Mutations in a nanobody designed against a Candidatus Accumulibacter regulatory protein

Target, a regulatory protein from Candidatus Accumulibacter: MTASERKRAQRTRDRRAAIEAIGDEQNAPLHALLALLRRAETSEPAKRSAERAWAEIGRRYGFVTITK

Starting nanobody, numbered sequentially along the chain: QVQLVESGGGSVQAGGSLRLSCAASGSTSSIAIMGWFRQAPGKEREGVAALAVGIGSTYYANSVKGRFTVSLDNAKNTVYLQMNSLKPEDTALYYCAAIALGGGGSSSGEPIEYWGQGTQVTVSA

Co-folded model of the target and the binder:
């Protein structure tokens, strides 16, 4: 795949993961929670989902480094 | 890739104030969280403050609540740590960190951590 195709594929995966995590943030993988944080400026519902994602990150990790 | 450069460290007397800056450059649109950590001699690194880039929500360690404020200037991709009412116990090397969506060699979009070089803060009694 070209670099352009890889970027497009990544954006698609991030958007899908974020959508699937809406309303189910406590079960969502970290990358989906981070994607929700990045979408918060798009609407009030998106902001509310991002706030739940922030709370879930804090509950799981506190301030711990997010690594594999 | 993201690069983080801290500045603003220095020496002050107890009760004084300092403002740290962390300028992010490179692929900054993928950054979701920016934060500050510190490490004092002989101690483990600890989290100080963090900020969610998109919503502006913050977190503070209990030891700094009410004294430190983290903020973001989106136009400059710069996060600040305003440190007021400094105590000798705040003496440490302060690191900026960023957590970004999907790194280069990372599969499945795993997050990537970026760290700055650190800036020294010394508070004398």
């Amino acid at each position: 795949m070209t670099a352009s195709e890889r970027k497009r594929a990544q954006r698609t995966r991030d958007r899908r993961a974020a959508i699937e995590a809406i309303g189910d943030e406590q079960n969502a993988p970290l990358h989906a929670l981070l994607a929700l944080l990045r979408r918060a400026e798009t609407s009030e519902p998106a902001k509310r989902s991002a706030e739940r994602a922030w709370a879930e990150i804090g509950r799981r990790y506190g301030f711990v480094t997010i690594t594999k | 890739q993201v690069q983080l450069v801290e500045s603003g460290g220095g020496s002050v007397q107890a009760g004084g104030s300092l403002r740290l800056s962390c300028a992010a450059s490179g692929s900054t649109s993928s950054i979701a969280i920016m934060g500050w950590f510190r490490q004092a001699p002989g101690k483990e690194r600890e989290g100080v403050a963090a900020l969610a880039v998109g919503i502006g929500s913050t977190y503070y360690a209990n030891s700094v609540k009410g004294r430190f404020t983290v903020s973001l200037d989106n136009a400059k991709n710069t996060v600040y740590l305003q440190m007021n009412s400094l105590k000798p116990e705040d003496t440490a090397l302060y690191y900026c960190a960023a957590i970004a969506l999907g790194g280069g060699g990372s599969s499945s979009g795993e997050p990537i951590e970026y760290w700055g070089q650190g800036t020294q803060v010394t508070v004398s009694a």

All structures and binding effects described here were computed, not measured.

1. The first mutation was Ser30→Arg in the nanobody's CDR1, where serine only grazed target Arg38. Predicted binding improved, and this design became the reference. Arg30 lay against target Gln10 and formed a salt bridge with Asp14, which probably outweighed the nearby positive charge of Arg38.

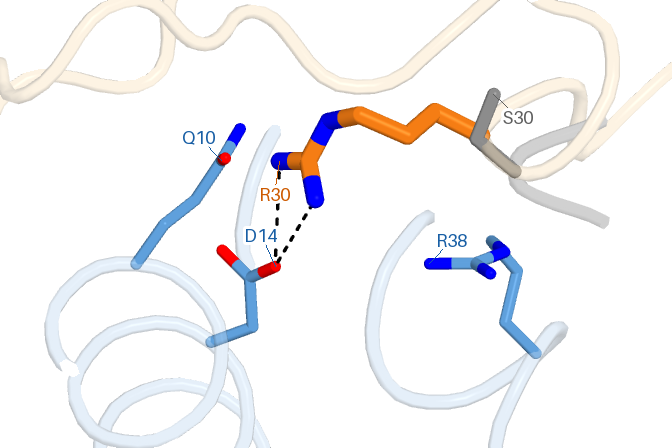
Ser30→Arg near target Gln10, Asp14 and Arg38, with the old side chain gray, the new one orange and target residues blue. The close-ups each come from a single predicted structure, whose polar contacts are dashed; a bond that most other predictions lack is treated as absent in the text.

2. Tyr59→Phe in CDR2 was paired with Pro111→Tyr in CDR3. Tyr59 had touched target Phe63, and Pro111 target Leu30 and Leu34. Predicted binding was essentially unchanged, and the reference was kept. Both new rings retained those hydrophobic partners, suggesting an even exchange.

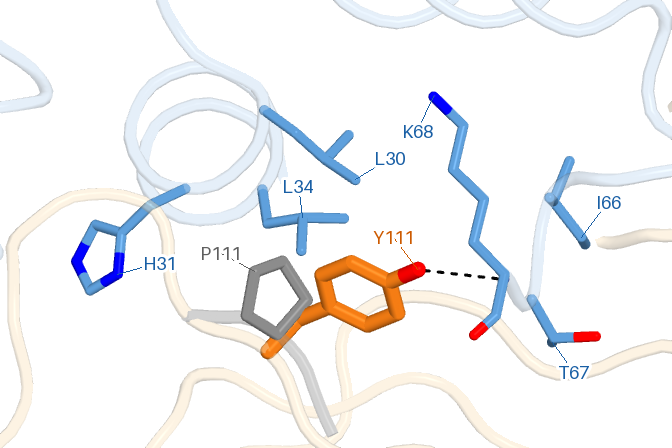
Pro111→Tyr with nearby target residues, including Leu30, His31 and Leu34.

3. Arg30→Thr replaced the side chain that reached target Gln10 and Asp14. The variant ranked lower. Short and uncharged, threonine only brushed target Arg38, which supported the salt bridge as the source of arginine's advantage.

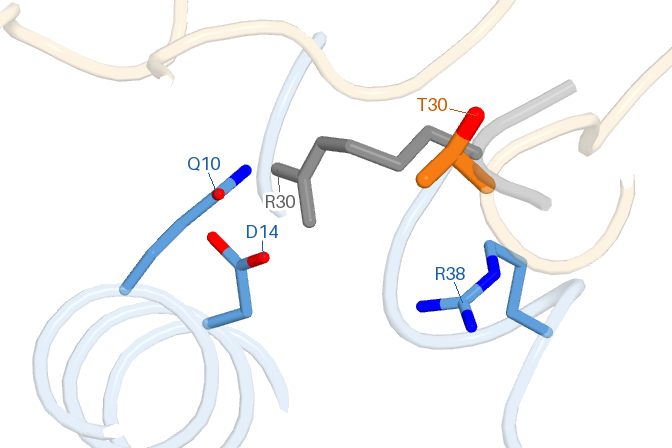
Arg30→Thr near target Gln10, Asp14 and Arg38.

4. Leu101→Tyr and Gly104→Ser were combined in CDR3. Leu101 had rested against target His31, Leu34, Ala35 and Arg38, while Gly104 skimmed Gln10. The pair was predicted to destabilize the complex. Tyr101 lost target His31, Ser104 made no lasting contact, and nanobody Ser29 lost its backbone hydrogen bond to target Arg38. The larger ring may have fitted poorly, although neither mutation was tested alone.

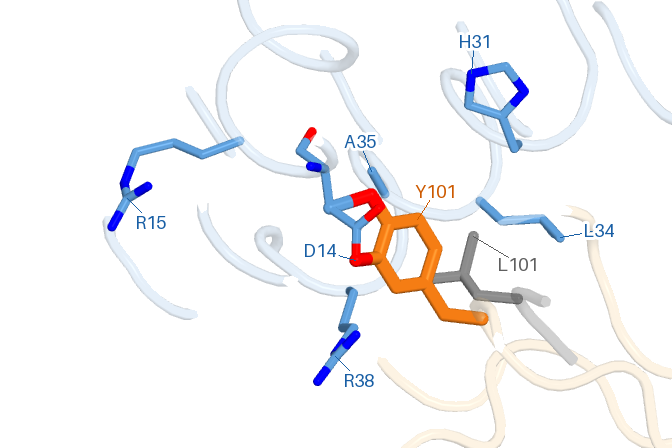
Leu101→Tyr with nearby target residues, including His31, Leu34, Ala35 and Arg38.

5. Ala32→Val in CDR1 accompanied Ser57→Phe in CDR2. The alanine had contacted target Leu34 and Arg38, the serine target Trp54. Together they were predicted to improve binding, and both entered the reference. Val32 met target Leu34 and Leu37, Phe57 spread across Leu37, Ala50, Glu51 and Trp54, and nanobody Thr58 gained a backbone hydrogen bond to target Trp54. Fuller coverage of this largely hydrophobic surface was the likely cause.

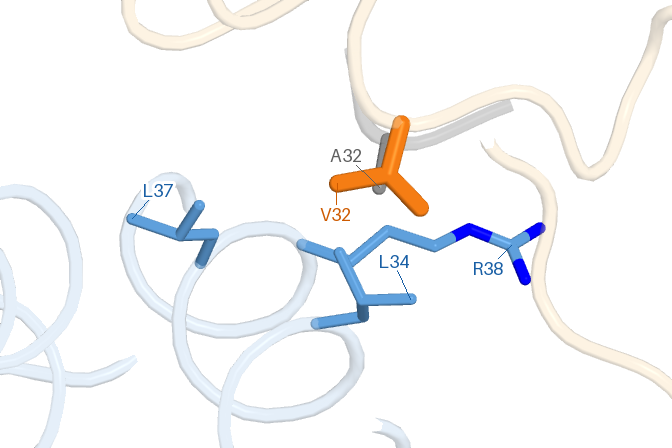
Ala32→Val beside target Leu34, Leu37 and Arg38.

6. Ser108→Asn altered a CDR3 residue with no persistent target contact. The ranking stayed about level, and the reference stood. Asparagine also found no partner, as might be expected of a position facing solvent.

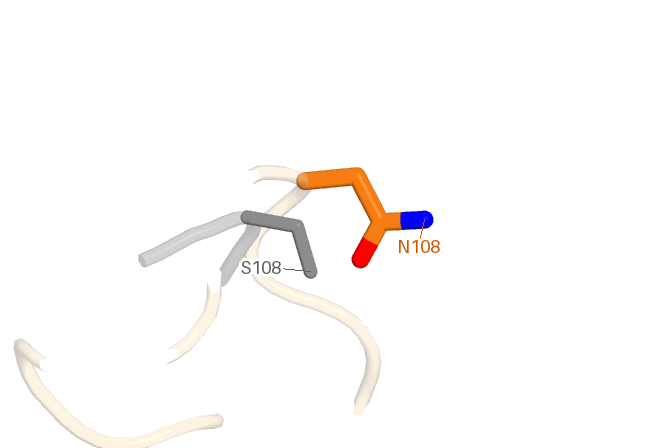
Ser108→Asn, with no target residue close enough to be drawn.

7. Ile99→Tyr and Leu101→Lys changed CDR3 residues that had touched target Leu34 and Tyr61, and Leu34, Ala35 and Arg38, respectively. Predicted binding was reduced. The pose shifted, with Tyr99 contacting target Phe63 and Tyr61 and hydrogen-bonding to the latter's backbone. Lys101 disengaged, and nanobody Arg30 lost its salt bridge. Lysine plausibly suited a nonpolar patch beside target Arg38 poorly, but either mutation could have moved the nanobody.

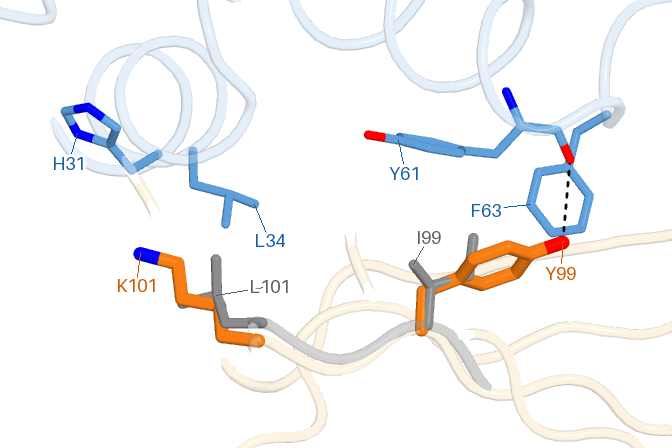
Leu101→Lys and Ile99→Tyr near target His31, Leu34, Tyr61 and Phe63, with the old binder laid onto the new pose.

8. Pro111→Leu was made where proline sat against target Leu30, His31 and Leu34. It was predicted to impair binding. Leucine kept the same partners, but nanobody Ile33 lost target Ile57, and nanobody Phe37 and Ala50 lost target Phe63. Since tyrosine had been tolerated here in trial 2, neither added bulk nor the loss of proline readily explained the result.

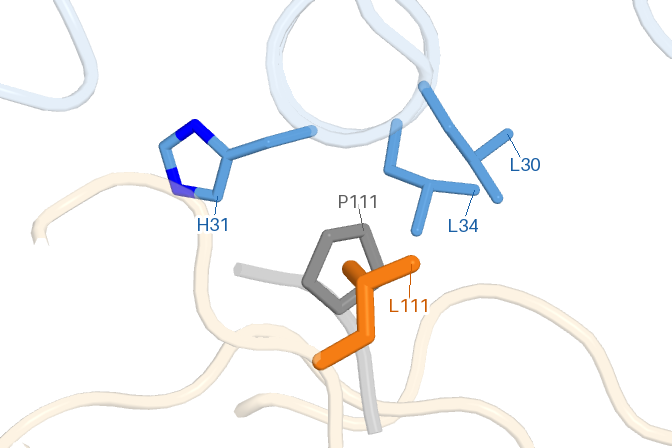
Pro111→Leu against target Leu30, His31 and Leu34.

9. Arg30→Pro was combined with Ala100→Tyr in CDR3. Arg30 had engaged target Gln10 and Asp14, and Ala100 had lightly touched Leu34. This variant ranked far lower. Pro30 reached only target Arg38, and Tyr100 had no stable partner. The missing salt bridge probably contributed, while backbone strain from proline or poor accommodation of tyrosine may have deepened the loss.

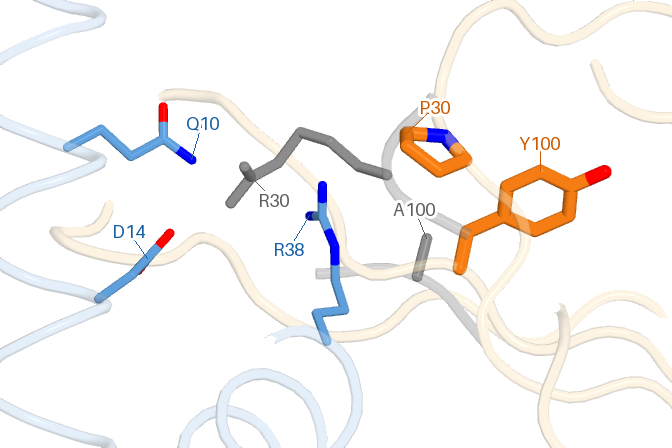
Arg30→Pro and Ala100→Tyr, shown with target Gln10, Asp14 and Arg38.

10. Ser29→Trp and Ile33→Met both lay in CDR1. The Ser29 backbone had hydrogen-bonded to target Arg38, and Ile33 had contacted target Leu34, Trp54 and Ile57. Predicted binding fell. Trp29 kept the backbone bond without adding contacts, while Met33 lost target Leu34. Flexible methionine may have filled the site less well than branched isoleucine, though the two effects were not separated.

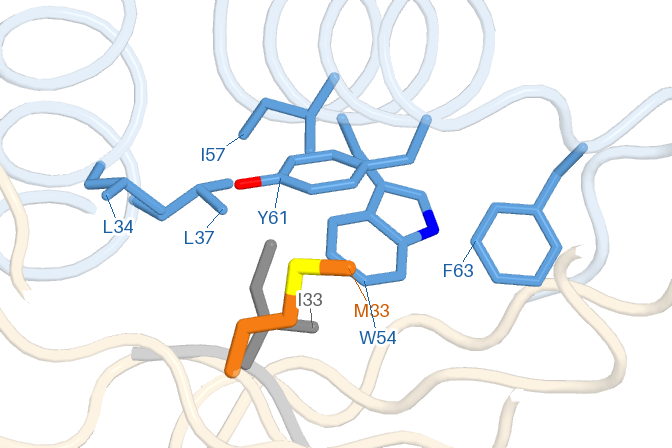
Ile33→Met with nearby target residues, including Leu34, Trp54 and Ile57.

11. Arg30→Gln was tested with Glu113→Ile in CDR3. Arg30 had paired with target Asp14, and Glu113 had hydrogen-bonded to target Tyr61. The complex was predicted to be less stable. Gln30 formed a hydrogen bond with target Arg38, and Ile113 made no sustained contact. As in trial 3, a neutral residue at position 30 apparently could not replace the charge pair.

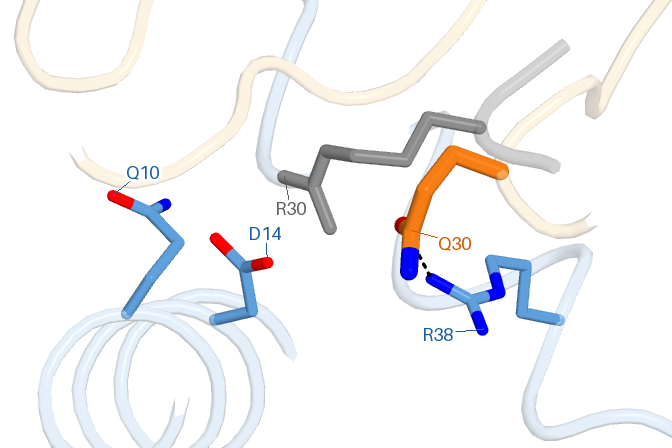
Arg30→Gln near target Gln10, Asp14 and Arg38.

12. Val32→Ala was paired with Ser108→Gly. Val32 had contacted target Leu34 and Leu37, whereas Ser108 had no regular partner. The design ranked below the reference. Ala32 exchanged target Leu37 for Arg38, Gly108 grazed target His31, and nanobody Phe37 and Ala50 lost target Phe63. Reduced hydrophobic bulk at position 32 was a plausible cause, but the glycine's share was unknown.

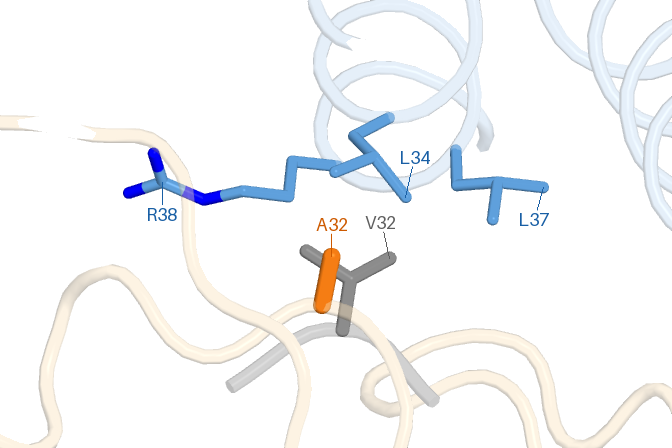
Val32→Ala beside target Leu34, Leu37 and Arg38.

13. Val32→Ala was next combined with Phe57→Arg. Valine had touched target Leu34 and Leu37, and phenylalanine target Leu37, Ala50, Glu51 and Trp54. Predicted binding was reduced. Arg57 formed a salt bridge with target Glu51 and kept Trp54, but neither new residue reached Leu37. The charge pair seemingly did not offset the hydrophobic contact lost across both positions.

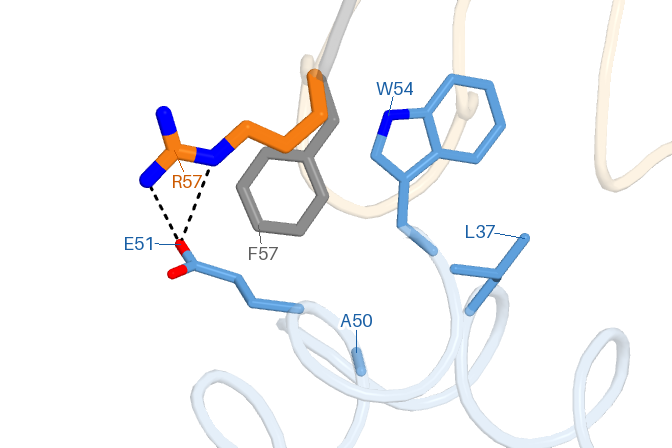
Phe57→Arg among target Leu37, Ala50, Glu51 and Trp54.

14. Thr58→Ile and Glu113→Leu replaced residues that had hydrogen-bonded to the target, Thr58 through a backbone bond to Trp54 and Glu113 to Tyr61. Predicted binding hardly changed, and neither was adopted. Both bonds disappeared, with Ile58 only brushing target Trp54 and Leu113 disengaged. The bonds therefore seemed dispensable, which pointed to position 30 as the main cause in trial 11.

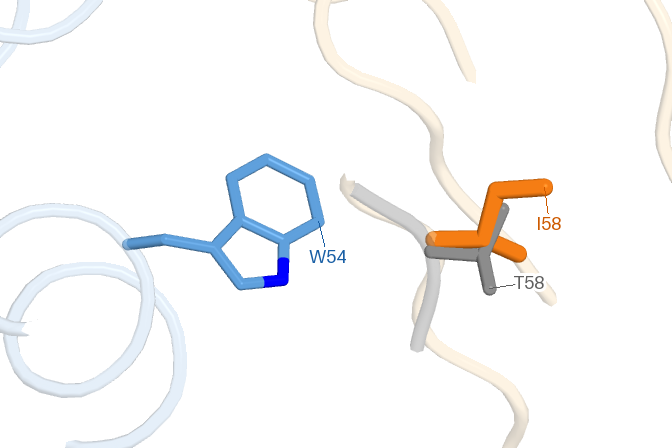
Thr58→Ile beside target Trp54.

15. Phe57→Tyr was tested with Ser107→Gly in CDR3. Phe57 had covered target Leu37, Ala50, Glu51 and Trp54, and Ser107 had skimmed Arg13. The variant ranked about equal with the reference, which was retained. Tyr57 kept all but target Leu37, and Gly107 made no lasting contact. Either aromatic ring appeared to suit this site.

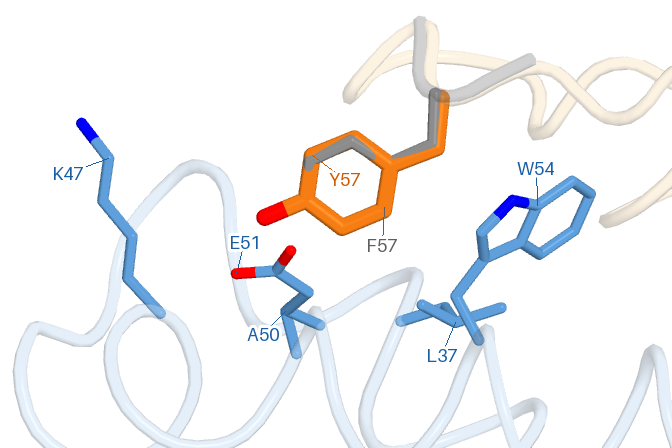
Phe57→Tyr with nearby target residues, including Leu37, Ala50, Glu51 and Trp54.

16. Tyr59→Val replaced a ring that touched target Trp54, Phe63 and Val64. The mutation was predicted to stabilize the complex and joined the reference. Val59 kept target Trp54 and Phe63, while nanobody Ile33 and Ile55 regained target Leu37 and Ala40, respectively. The smaller side chain may have allowed closer seating, but those regained contacts also appeared in lower-ranked variants and did not explain the gain by themselves.

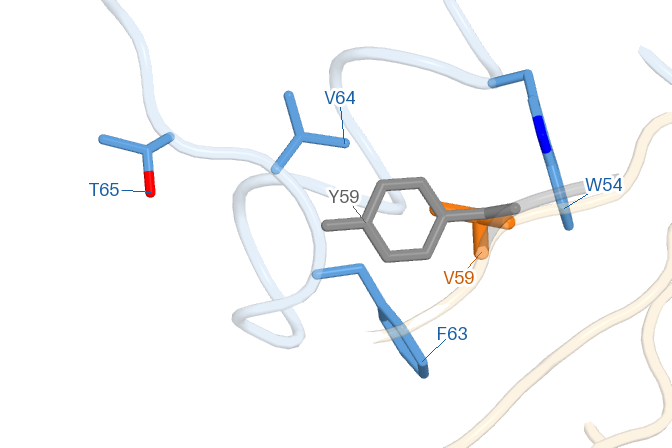
Tyr59→Val near target Trp54, Phe63, Val64 and Thr65.

17. Val32→Ala was made alone, at a valine that now contacted target Leu34, Leu37 and Arg38. Predicted binding declined. Alanine retained only target Leu34, and nanobody Leu101 lost target His31 and Ala35. This isolated a contribution from Val32, probably through filling the space beside the target's leucines.

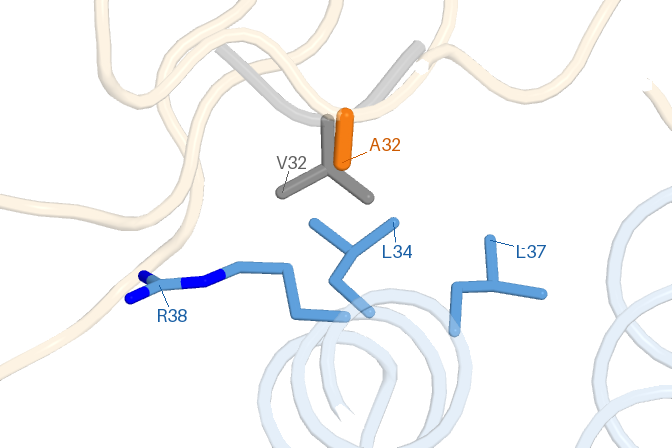
Val32→Ala beside target Leu34, Leu37 and Arg38.

The best design came from trial 16 and carried Ser30→Arg, Ala32→Val, Ser57→Phe and Tyr59→Val. It ranked far higher than the starting nanobody, and its interface was predicted with moderate confidence.

Final nanobody: QVQLVESGGGSVQAGGSLRLSCAASGSTSRIVIMGWFRQAPGKEREGVAALAVGIGFTVYANSVKGRFTVSLDNAKNTVYLQMNSLKPEDTALYYCAAIALGGGGSSSGEPIEYWGQGTQVTVSA

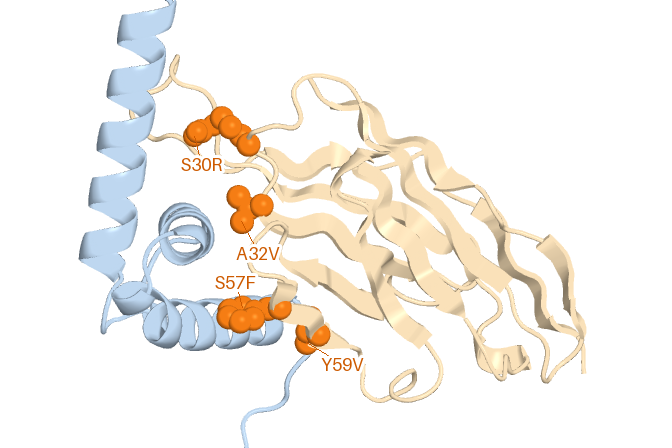
The final complex, with the target pale blue, the binder pale orange and side chains that differ from the start as orange spheres.

Against this target, the predictions favored hydrophobic coverage of the helical surface around Leu34, Leu37 and Trp54, together with a salt bridge to Asp14. In the nanobody, this meant arginine at position 30, valine rather than alanine at 32, and compact valine rather than tyrosine at 59, beside target Trp54 and Phe63. An aromatic ring at 57 suited the site, although its contribution was never isolated. Nanobody Ile33, Ile99, Leu101 and Pro111 also contacted target Leu34, and the predictions favored retaining them, with only position 111 tested alone.

The predictions disfavored neutral replacements for nanobody Arg30, leucine at 111, and combinations that placed lysine or tyrosine at 101 or traded hydrophobic contact at 32 and 57 for a salt bridge. Changes at nanobody positions 58, 107, 108 and 113 offered no predicted gain.